# Nanobody mutations against Cys-tRNA(Pro)/Cys-tRNA(Cys) deacylase

The target, Cys-tRNA(Pro)/Cys-tRNA(Cys) deacylase: MAKKGGARGGRGPSAGGGPTTAATMALAAAGVQFTPHSYVHDDSVTDFGAEAARELGLPAERVFKTLMVETDAGLGVGIVPVSDQLDLKALAASLGAKKAAMADRALAERKSGYVVGGISPIGQKTPVATVLDDSALAFDTILVSGGRRGFDVELAPTDLLRVVGGHAAPIRRAR

The starting nanobody, numbered sequentially along its chain: DVQLQASGGGSVQAGGSLRLSCVASQNILSFVFAGWYRQVPGSQRERVALIFSDRVAFAGSVEGRFTISRDNAKNSIYLQMNNLKPEDSAVYYCRAFSRKDYWGQGTQVTVSS

Predicted complex (target, then binder):
Amino acid sequence: MAKKGGARGGRGPSAGGGPTTAATMALAAAGVQFTPHSYVHDDSVTDFGAEAARELGLPAERVFKTLMVETDAGLGVGIVPVSDQLDLKALAASLGAKKAAMADRALAERKSGYVVGGISPIGQKTPVATVLDDSALAFDTILVSGGRRGFDVELAPTDLLRVVGGHAAPIRRAR
Amino acid sequence: DVQLQASGGGSVQAGGSLRLSCVASQNILSFVFAGWYRQVPGSQRERVALIFSDRVAFAGSVEGRFTISRDNAKNSIYLQMNNLKPEDSAVYYCRAFSRKDYWGQGTQVTVSS
Repeated sequence: MAKKGGARGGRGPSAGGGPTTAATMALAAAGVQFTPHSYVHDDSVTDFGAEAARELGLPAERVFKTLMVETDAGLGVGIVPVSDQLDLKALAASLGAKKAAMADRALAERKSGYVVGGISPIGQKTPVATVLDDSALAFDTILVSGGRRGFDVELAPTDLLRVVGGHAAPIRRAR
Repeated sequence: DVQLQASGGGSVQAGGSLRLSCVASQNILSFVFAGWYRQVPGSQRERVALIFSDRVAFAGSVEGRFTISRDNAKNSIYLQMNNLKPEDSAVYYCRAFSRKDYWGQGTQVTVSS
């Protein structure tokens, strides 16, 4: 799964393009193909996932938001469609925990190494247990944050699971 | 490590059927997903069908013609291919993922008009 500790300067060829972020560097190091998507972020908007789906003109069910949680077993990540909410009980169960609560902004930013609204599940500063909502596996590709506001990456959900070492489970609920 | 053994390929006339089998060396319920990919020379492998939890997904080009199923007692995953077309000709690979990505050896499917 994870590579041994050590320098990665001699890593293989990059895949994809767009801005360079921790997420795109991790995808390139893993040899994963992805398509970058950029849009102009409106600073007055706080529903970042809805903005991404709207501005990119894509179905909301294919655009996923990355949500960090605290559990009694440690930090976790749930990845769900922007059209839905995270089922905290389902996520906790998937992580082998009893309870989960949304991580506050400062903790999420500190642990992920990203800014809220641009938190990618990929390339996080502190690797954490990650669960992808299993609806993602119905699609050839999905979109997740590329690591900054106004930037998403499109990739196969099977490649996402491989890169993050994650699980898939039904962790969404309708809004 | 997990080993996957794919079989059931062959030659068939257009409109015919084939059933591919993939036998896993461990309990198939332990996989996050499993399924079938296919490849023609010079192209990347493409997803044909996946099974994950209690759901399935298909490439648009095969939807309605192919079905995917599993037999937990035999640790096997099956692809039933009906109404085959020449463009379905390819090497078919089974794939499974848990903590690692596992691929079986390919099985050739050839559909003649």

All structures and outcomes here come from computation rather than measurement.

Round 1. Val32 to Gln in CDR1 and Phe97 to Tyr in CDR3, placed in the starting binder, shift predicted binding very favorably. Val32 only touches the target's Ala168, whereas Gln32 hydrogen-bonds to that residue's backbone and rests against His167. Tyr97 keeps the ring contact with the target's Leu161 and adds hydrogen bonds to the backbone of Leu161 and Gly166. These bonds plausibly outweigh a salt bridge lost between the binder's Arg55 and the target's Asp134. The variant becomes the current lead.

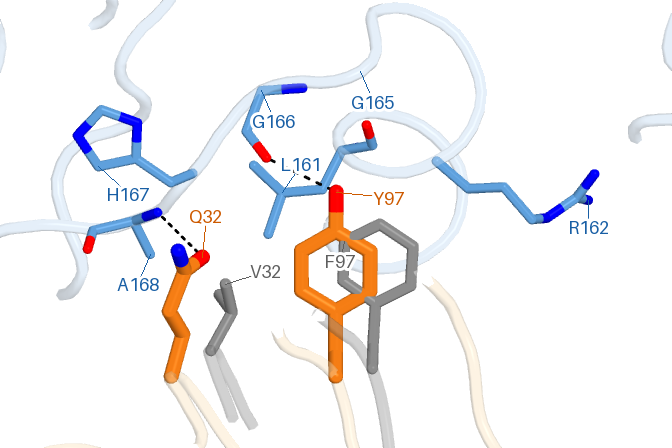
Phe97 to Tyr and Val32 to Gln near the target's Leu161, Gly166 and Ala168, with old side chains gray, new ones orange and target residues blue. In every panel, a dashed line is a polar contact in that particular model; some don't hold up in repeat predictions, and the text doesn't count them.

Round 2. The predicted outcome for Phe33 to Leu, Ser53 to Gly, Arg55 to Leu and Arg99 to Glu is a large loss against the current lead. No reliable pose emerges. The binder gives up a ring against the target's Leu137, Thr158 and Leu161, a serine hydrogen bond to Asp134 and an arginine against His167. Removing Arg55 from beside the target's like-charged Arg172 apparently does not compensate.

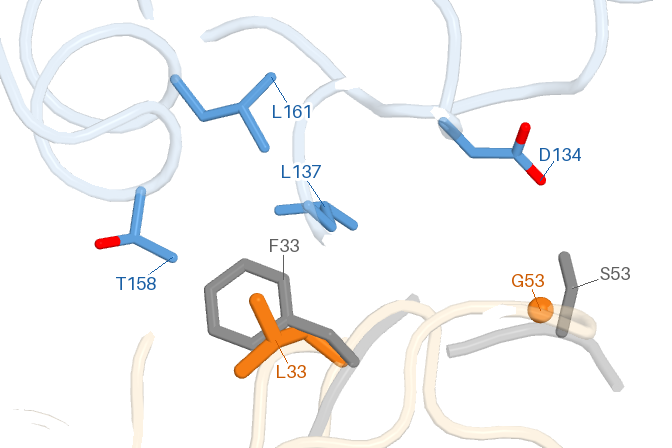
Phe33 to Leu and Ser53 to Gly, overlaid on the earlier pose, near the target's Asp134, Leu137 and Leu161.

Round 3. With Gln32 to Thr, Phe52 to Tyr, Arg95 to Lys and Tyr97 to Trp, the binder is predicted to perform far worse than the current lead. Its placement is uncertain. Shorter Thr32 may not reach the target's Ala168 backbone, Trp97 lacks the tyrosine hydroxyl, and Lys95 may miss arginine's hydrogen bond to Thr158. The effect of Tyr52, in CDR2 beside the target's Leu137 and Ala138, cannot be separated out.

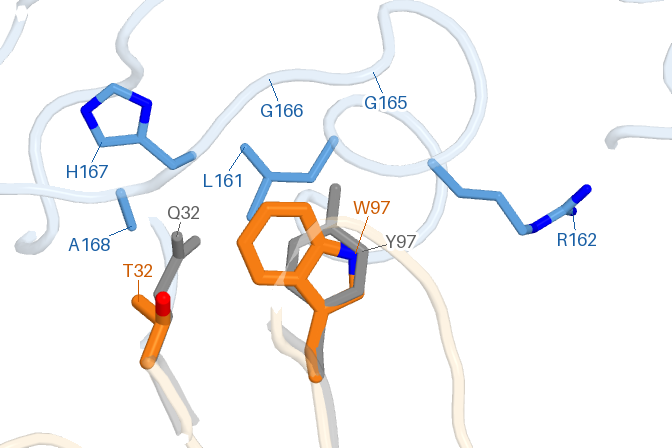
Tyr97 to Trp and Gln32 to Thr, superimposed on the earlier pose, beside the target's Leu161, Gly166 and Ala168.

Round 4. In the variant combining Phe33 to Leu, Phe52 to Leu, Arg95 to Ser and Tyr97 to His, the modelled interaction is greatly weakened. The model finds no dependable arrangement. Both phenylalanines lie against the target's helical Leu137, and leucines probably cover less of that surface. Ser95 and His97 also shorten two hydrogen-bonding side chains.

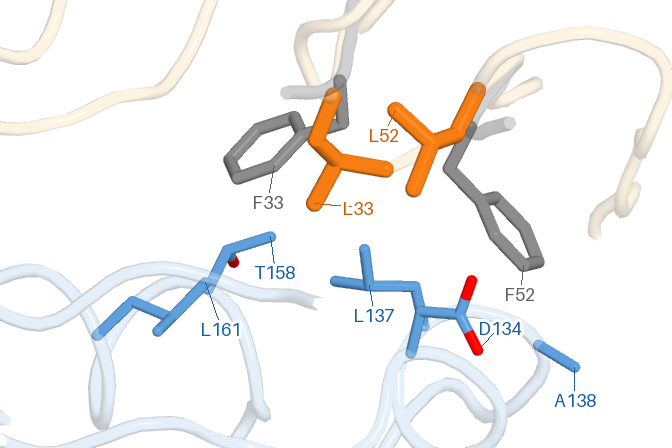
Phe33 to Leu and Phe52 to Leu, laid over the earlier pose, near the target's Leu137, Ala138 and Leu161.

Round 5. Against the current lead, Arg55 to Tyr and Arg99 to Lys are predicted to leave a much poorer binder. Tyr55 removes a positive charge near the target's Arg172 but finds no lasting partner. Arg99 lies against the target's His167, while Lys99 only grazes Gly166. Arginine's flat guanidinium group may suit that contact better, though these small changes hardly explain so large a loss.

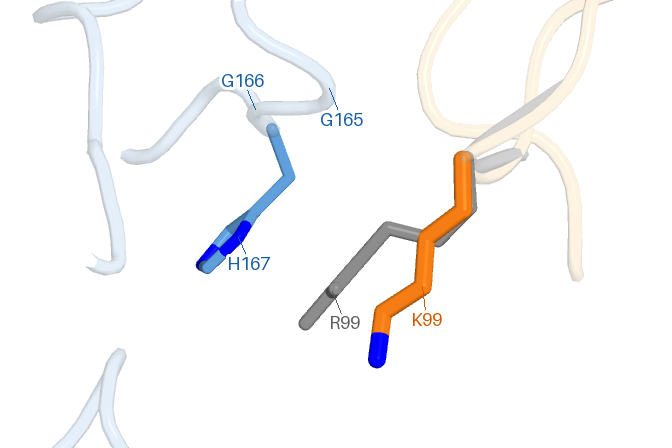
Arg99 to Lys beside the target's Gly165, Gly166 and His167.

Round 6. Predicted binding with Phe33 to Gln and Arg99 to Tyr worsens sharply. The complex cannot be placed with confidence. Gln33 puts a polar amide where a ring meets the target's Leu137 and Leu161, a likely mismatch, and Tyr99 may not reproduce arginine's contact with His167.

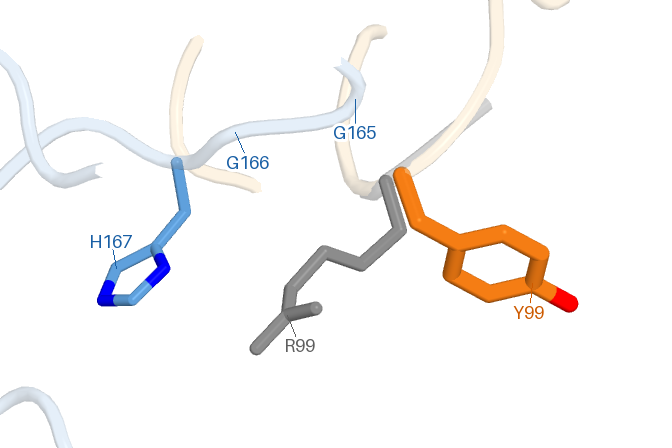
Arg99 to Tyr, overlaid on the earlier pose, near the target's Gly166 and His167.

Round 7. Phe52 to Tyr and Ala57 to Tyr, placed in CDR2 of the current lead, shift predicted binding favorably. Tyr52 keeps the target's Leu137, trades Ala138 for Leu161 and Ala168, and hydrogen-bonds to the Ala168 backbone. Ala57 reaches only Ala138, whereas Tyr57 also covers Leu137, so better burial of this nonpolar patch may contribute.

The pose also moves. The binder's Gln32 leaves His167 and Ala168 to bond with the Gly166 backbone, its Phe33 leaves Leu137, its Leu50 meets Thr158, and its Arg55 regains the Asp134 salt bridge. Both tyrosines enter the current lead.

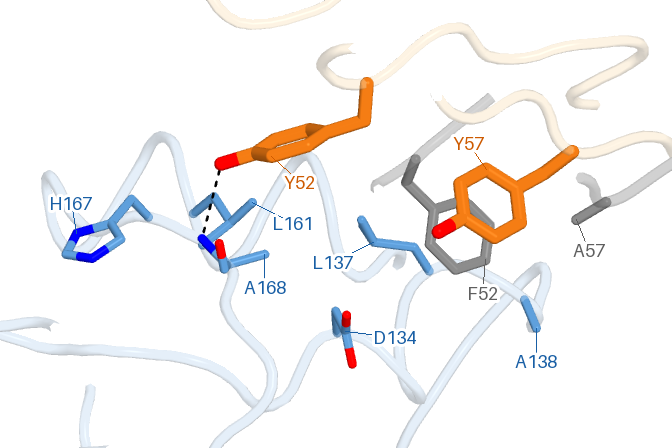
Phe52 to Tyr and Ala57 to Tyr near the target's Leu137, Ala138, Leu161 and Ala168.

Round 8. The computed outcome for Tyr57 to Arg and Asp101 to Asn is a heavy loss. The pose is unresolved. Arg57 brings charge to the target's nonpolar Leu137 and Ala138. Neutral Asn101, in CDR3, avoids repulsion from the target's Asp159 but cannot keep the salt bridge with Arg162.

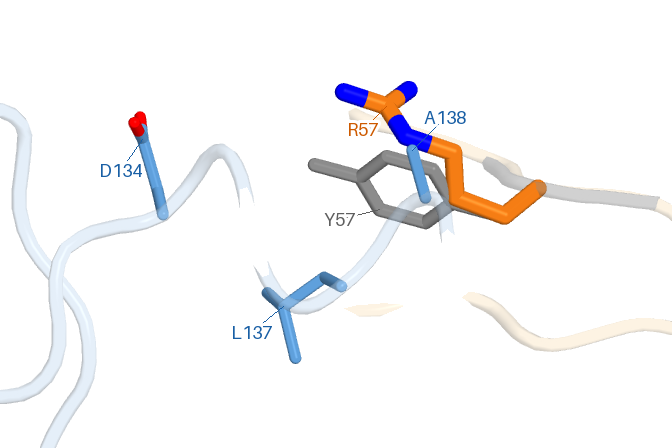
Tyr57 to Arg, superimposed on the earlier pose, beside the target's Asp134, Leu137 and Ala138.

Round 9. The variant with Phe33 to Ser and Tyr52 to Ile is expected to perform far below the current lead. No trustworthy complex results. Ser33 offers little bulk to the target's Thr158. Ile52 remains hydrophobic, but its side chain cannot bond to the Ala168 backbone and probably cannot span Leu137, Leu161 and Ala168.

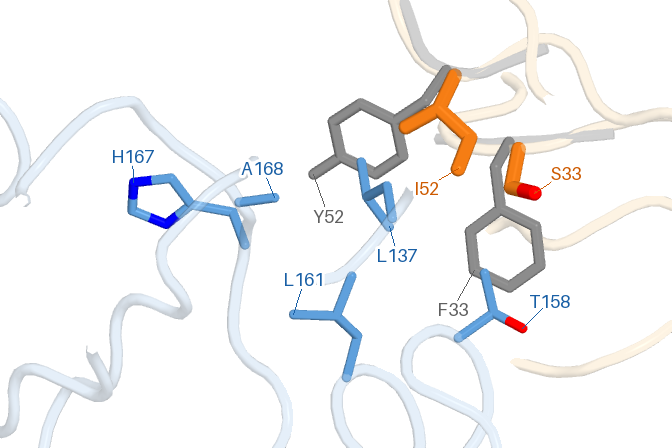
Tyr52 to Ile and Phe33 to Ser, laid over the earlier pose, near the target's Leu137, Thr158 and Ala168.

Round 10. With Tyr57 to Ser and Asp101 to Glu, the predicted interaction is severely weakened. The binder's position is in doubt. Serine likely uncovers the target's Leu137 and Ala138. Glu101 keeps the negative charge, though its extra length could disturb the pairing with the target's Arg162 or approach Asp159.

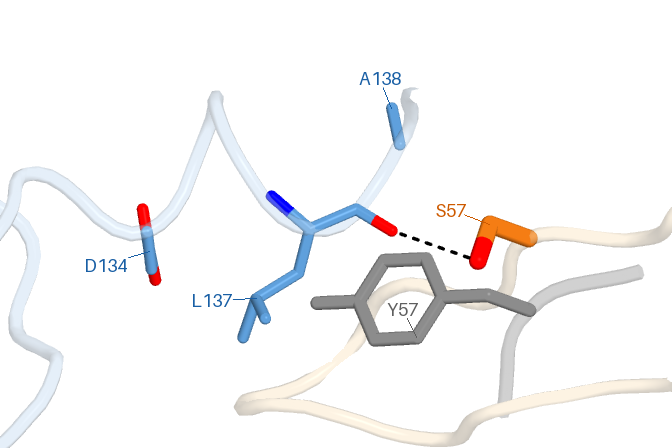
Tyr57 to Ser near the target's Asp134, Leu137 and Ala138.

Round 11. Leu50 to Ile and Tyr52 to Arg are predicted to make a far poorer binder. The model settles on no pose. Ile50 moves a side-chain branch in CDR2 next to the target's Leu137 and Thr158. Arg52, the more drastic change, puts charge where a ring lies among the target's Leu137, Leu161 and Ala168.

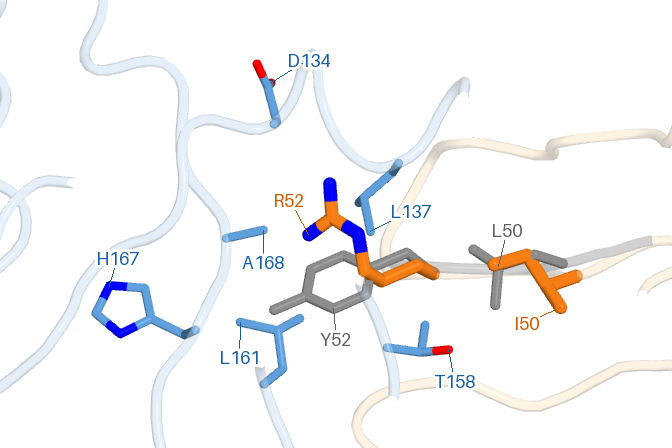
Tyr52 to Arg and Leu50 to Ile, overlaid on the earlier pose, beside the target's Leu137, Thr158 and Leu161.

Round 12. Modelled binding with Tyr52 to Arg, Arg55 to Thr, Tyr97 to Thr and Asp101 to Asn worsens greatly. The arrangement is again unreliable. Two interface rings disappear, along with the charges that form salt bridges to the target's Asp134 and Arg162, so no single cause can be assigned.

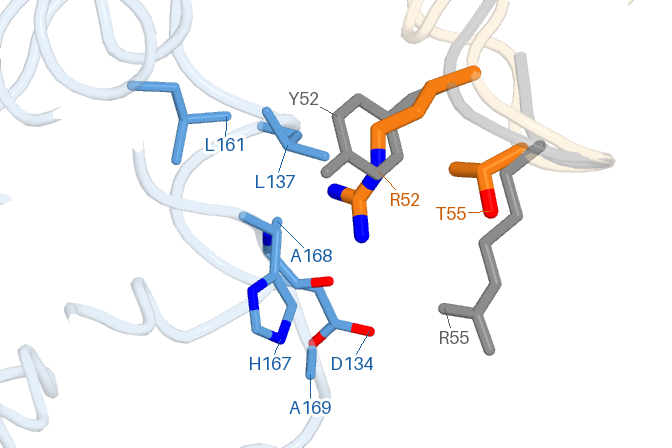
Tyr52 to Arg and Arg55 to Thr, superimposed on the earlier pose, near the target's Asp134, Leu137 and Ala168.

Round 13. Phe33 to Ile, Arg55 to Lys, Phe58 to Tyr and Lys100 to Asn move predicted binding in a favorable direction. Ile33 contacts the target's Leu137 where Phe33 meets Thr158. Lys55 only brushes Asp134, giving up the salt bridge, and binder positions 58 and 100 make no persistent contact before or after.

Elsewhere, the binder's Tyr52 gains a hydrogen bond to Asp134, its Gln32 returns from Gly166 to the Ala168 backbone, and its Leu50 leaves Leu137 and Thr158. The gain may reflect this rearrangement as a whole. All four mutations join the current lead.

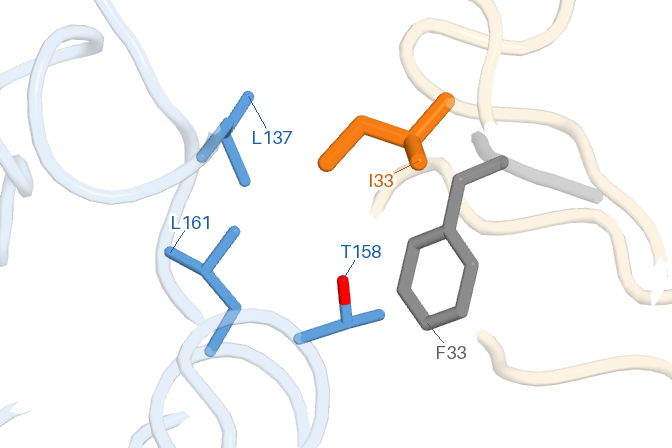
Phe33 to Ile beside the target's Leu137, Thr158 and Leu161.

Round 14. For Tyr52 to Asp and Tyr97 to His, the predicted result is a large loss. The pose is indeterminate. Asp52 replaces a hydrogen-bond donor to the target's Asp134 with a like charge. His97 is probably too short to lie along the target's Thr158, Leu161 and Arg162 while bonding to the Leu161 and Gly166 backbone.

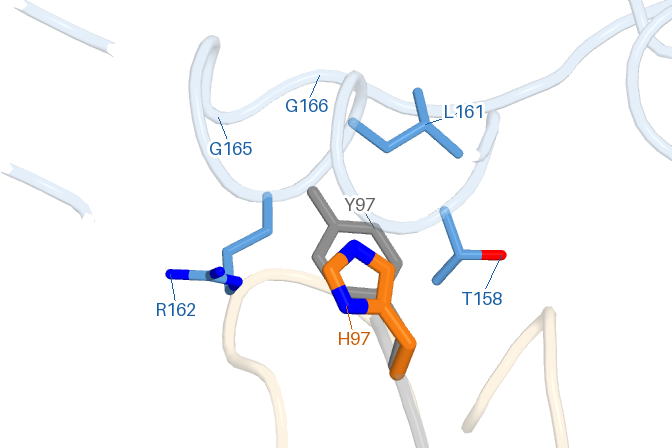
Tyr97 to His, laid over the earlier pose, near the target's Leu161, Arg162 and Gly166.

Round 15. The variant with Tyr57 to Met and Tyr97 to Pro performs far worse than the current lead in the prediction. No credible placement appears. Methionine offers the target's Leu137 and Ala138 a flexible chain in place of a flat ring. Pro97 cannot supply tyrosine's hydrogen bonds and may distort CDR3.

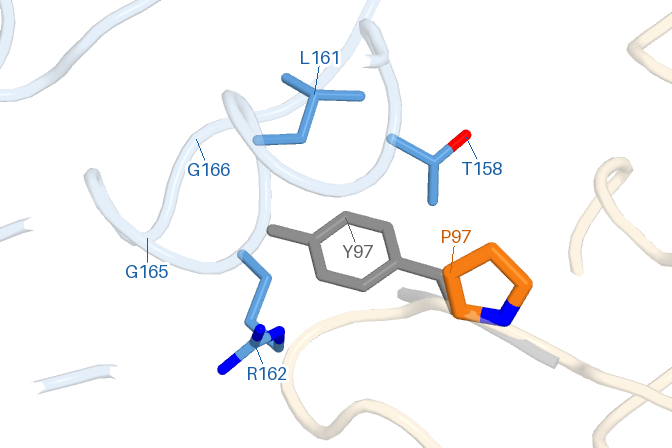
Tyr97 to Pro, overlaid on the earlier pose, beside the target's Thr158, Leu161 and Gly166.

Round 16. With Tyr52 to Asp and Tyr57 to Pro, the computed interaction is much weakened. Its geometry is uncertain. Both CDR2 rings over the target's Leu137 are gone, Asp52 may repel Asp134, and proline constrains the binder's backbone.

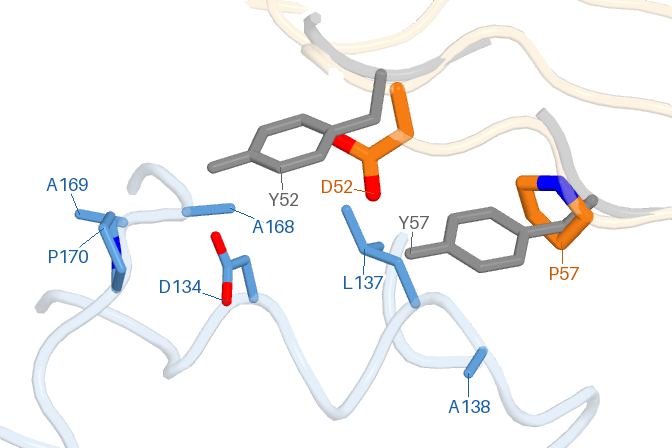
Tyr52 to Asp and Tyr57 to Pro, superimposed on the earlier pose, near the target's Asp134, Leu137 and Ala138.

The best design is the lead from round 13, which carries the mutations of rounds 1, 7 and 13. It is predicted to bind far better than the start, with a confidently modelled interface.

Its sequence: DVQLQASGGGSVQAGGSLRLSCVASQNILSFQIAGWYRQVPGSQRERVALIYSDKVYYAGSVEGRFTISRDNAKNSIYLQMNNLKPEDSAVYYCRAYSRNDYWGQGTQVTVSS

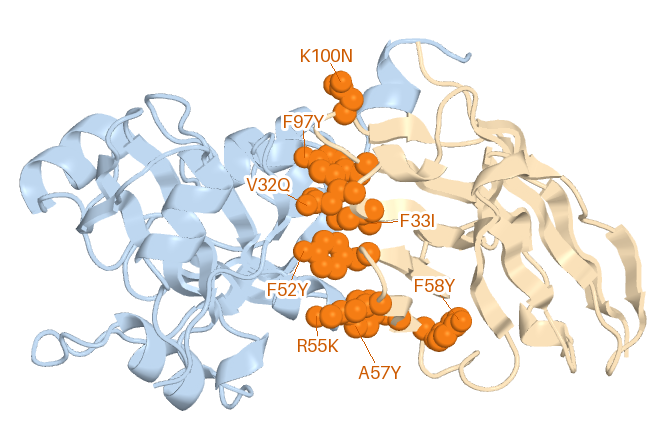
The whole final complex, with the target pale blue, the binder pale orange and side chains that differ from the start as orange spheres.

For this target, the predictions favor nonpolar cover with hydrogen bonds at its edges. The helical patch at the target's Leu137 and Ala138 takes tyrosines at binder positions 52 and 57 and a hydrophobic isoleucine at 33, with Tyr52 also bonding to Asp134. Exposed target backbone suits long, neutral polar side chains: the binder's Gln32 for Ala168, and its Tyr97 for Leu161 and Gly166.

Charges are favored where they find partners, with the binder's Arg95 paired to Asp159 and its Asp101 to Arg162. In the framework, Arg47 bonds to the target's Leu137 backbone and Gln44 touches the target's Gln33. A salt bridge from binder position 55 appears dispensable.

The predictions disfavor charged or small residues at binder positions 52 and 57, polar ones at 33, and replacements of Tyr97, Arg95, Arg99 or Asp101. Every round changes several residues at once, so these preferences are inferences from combinations.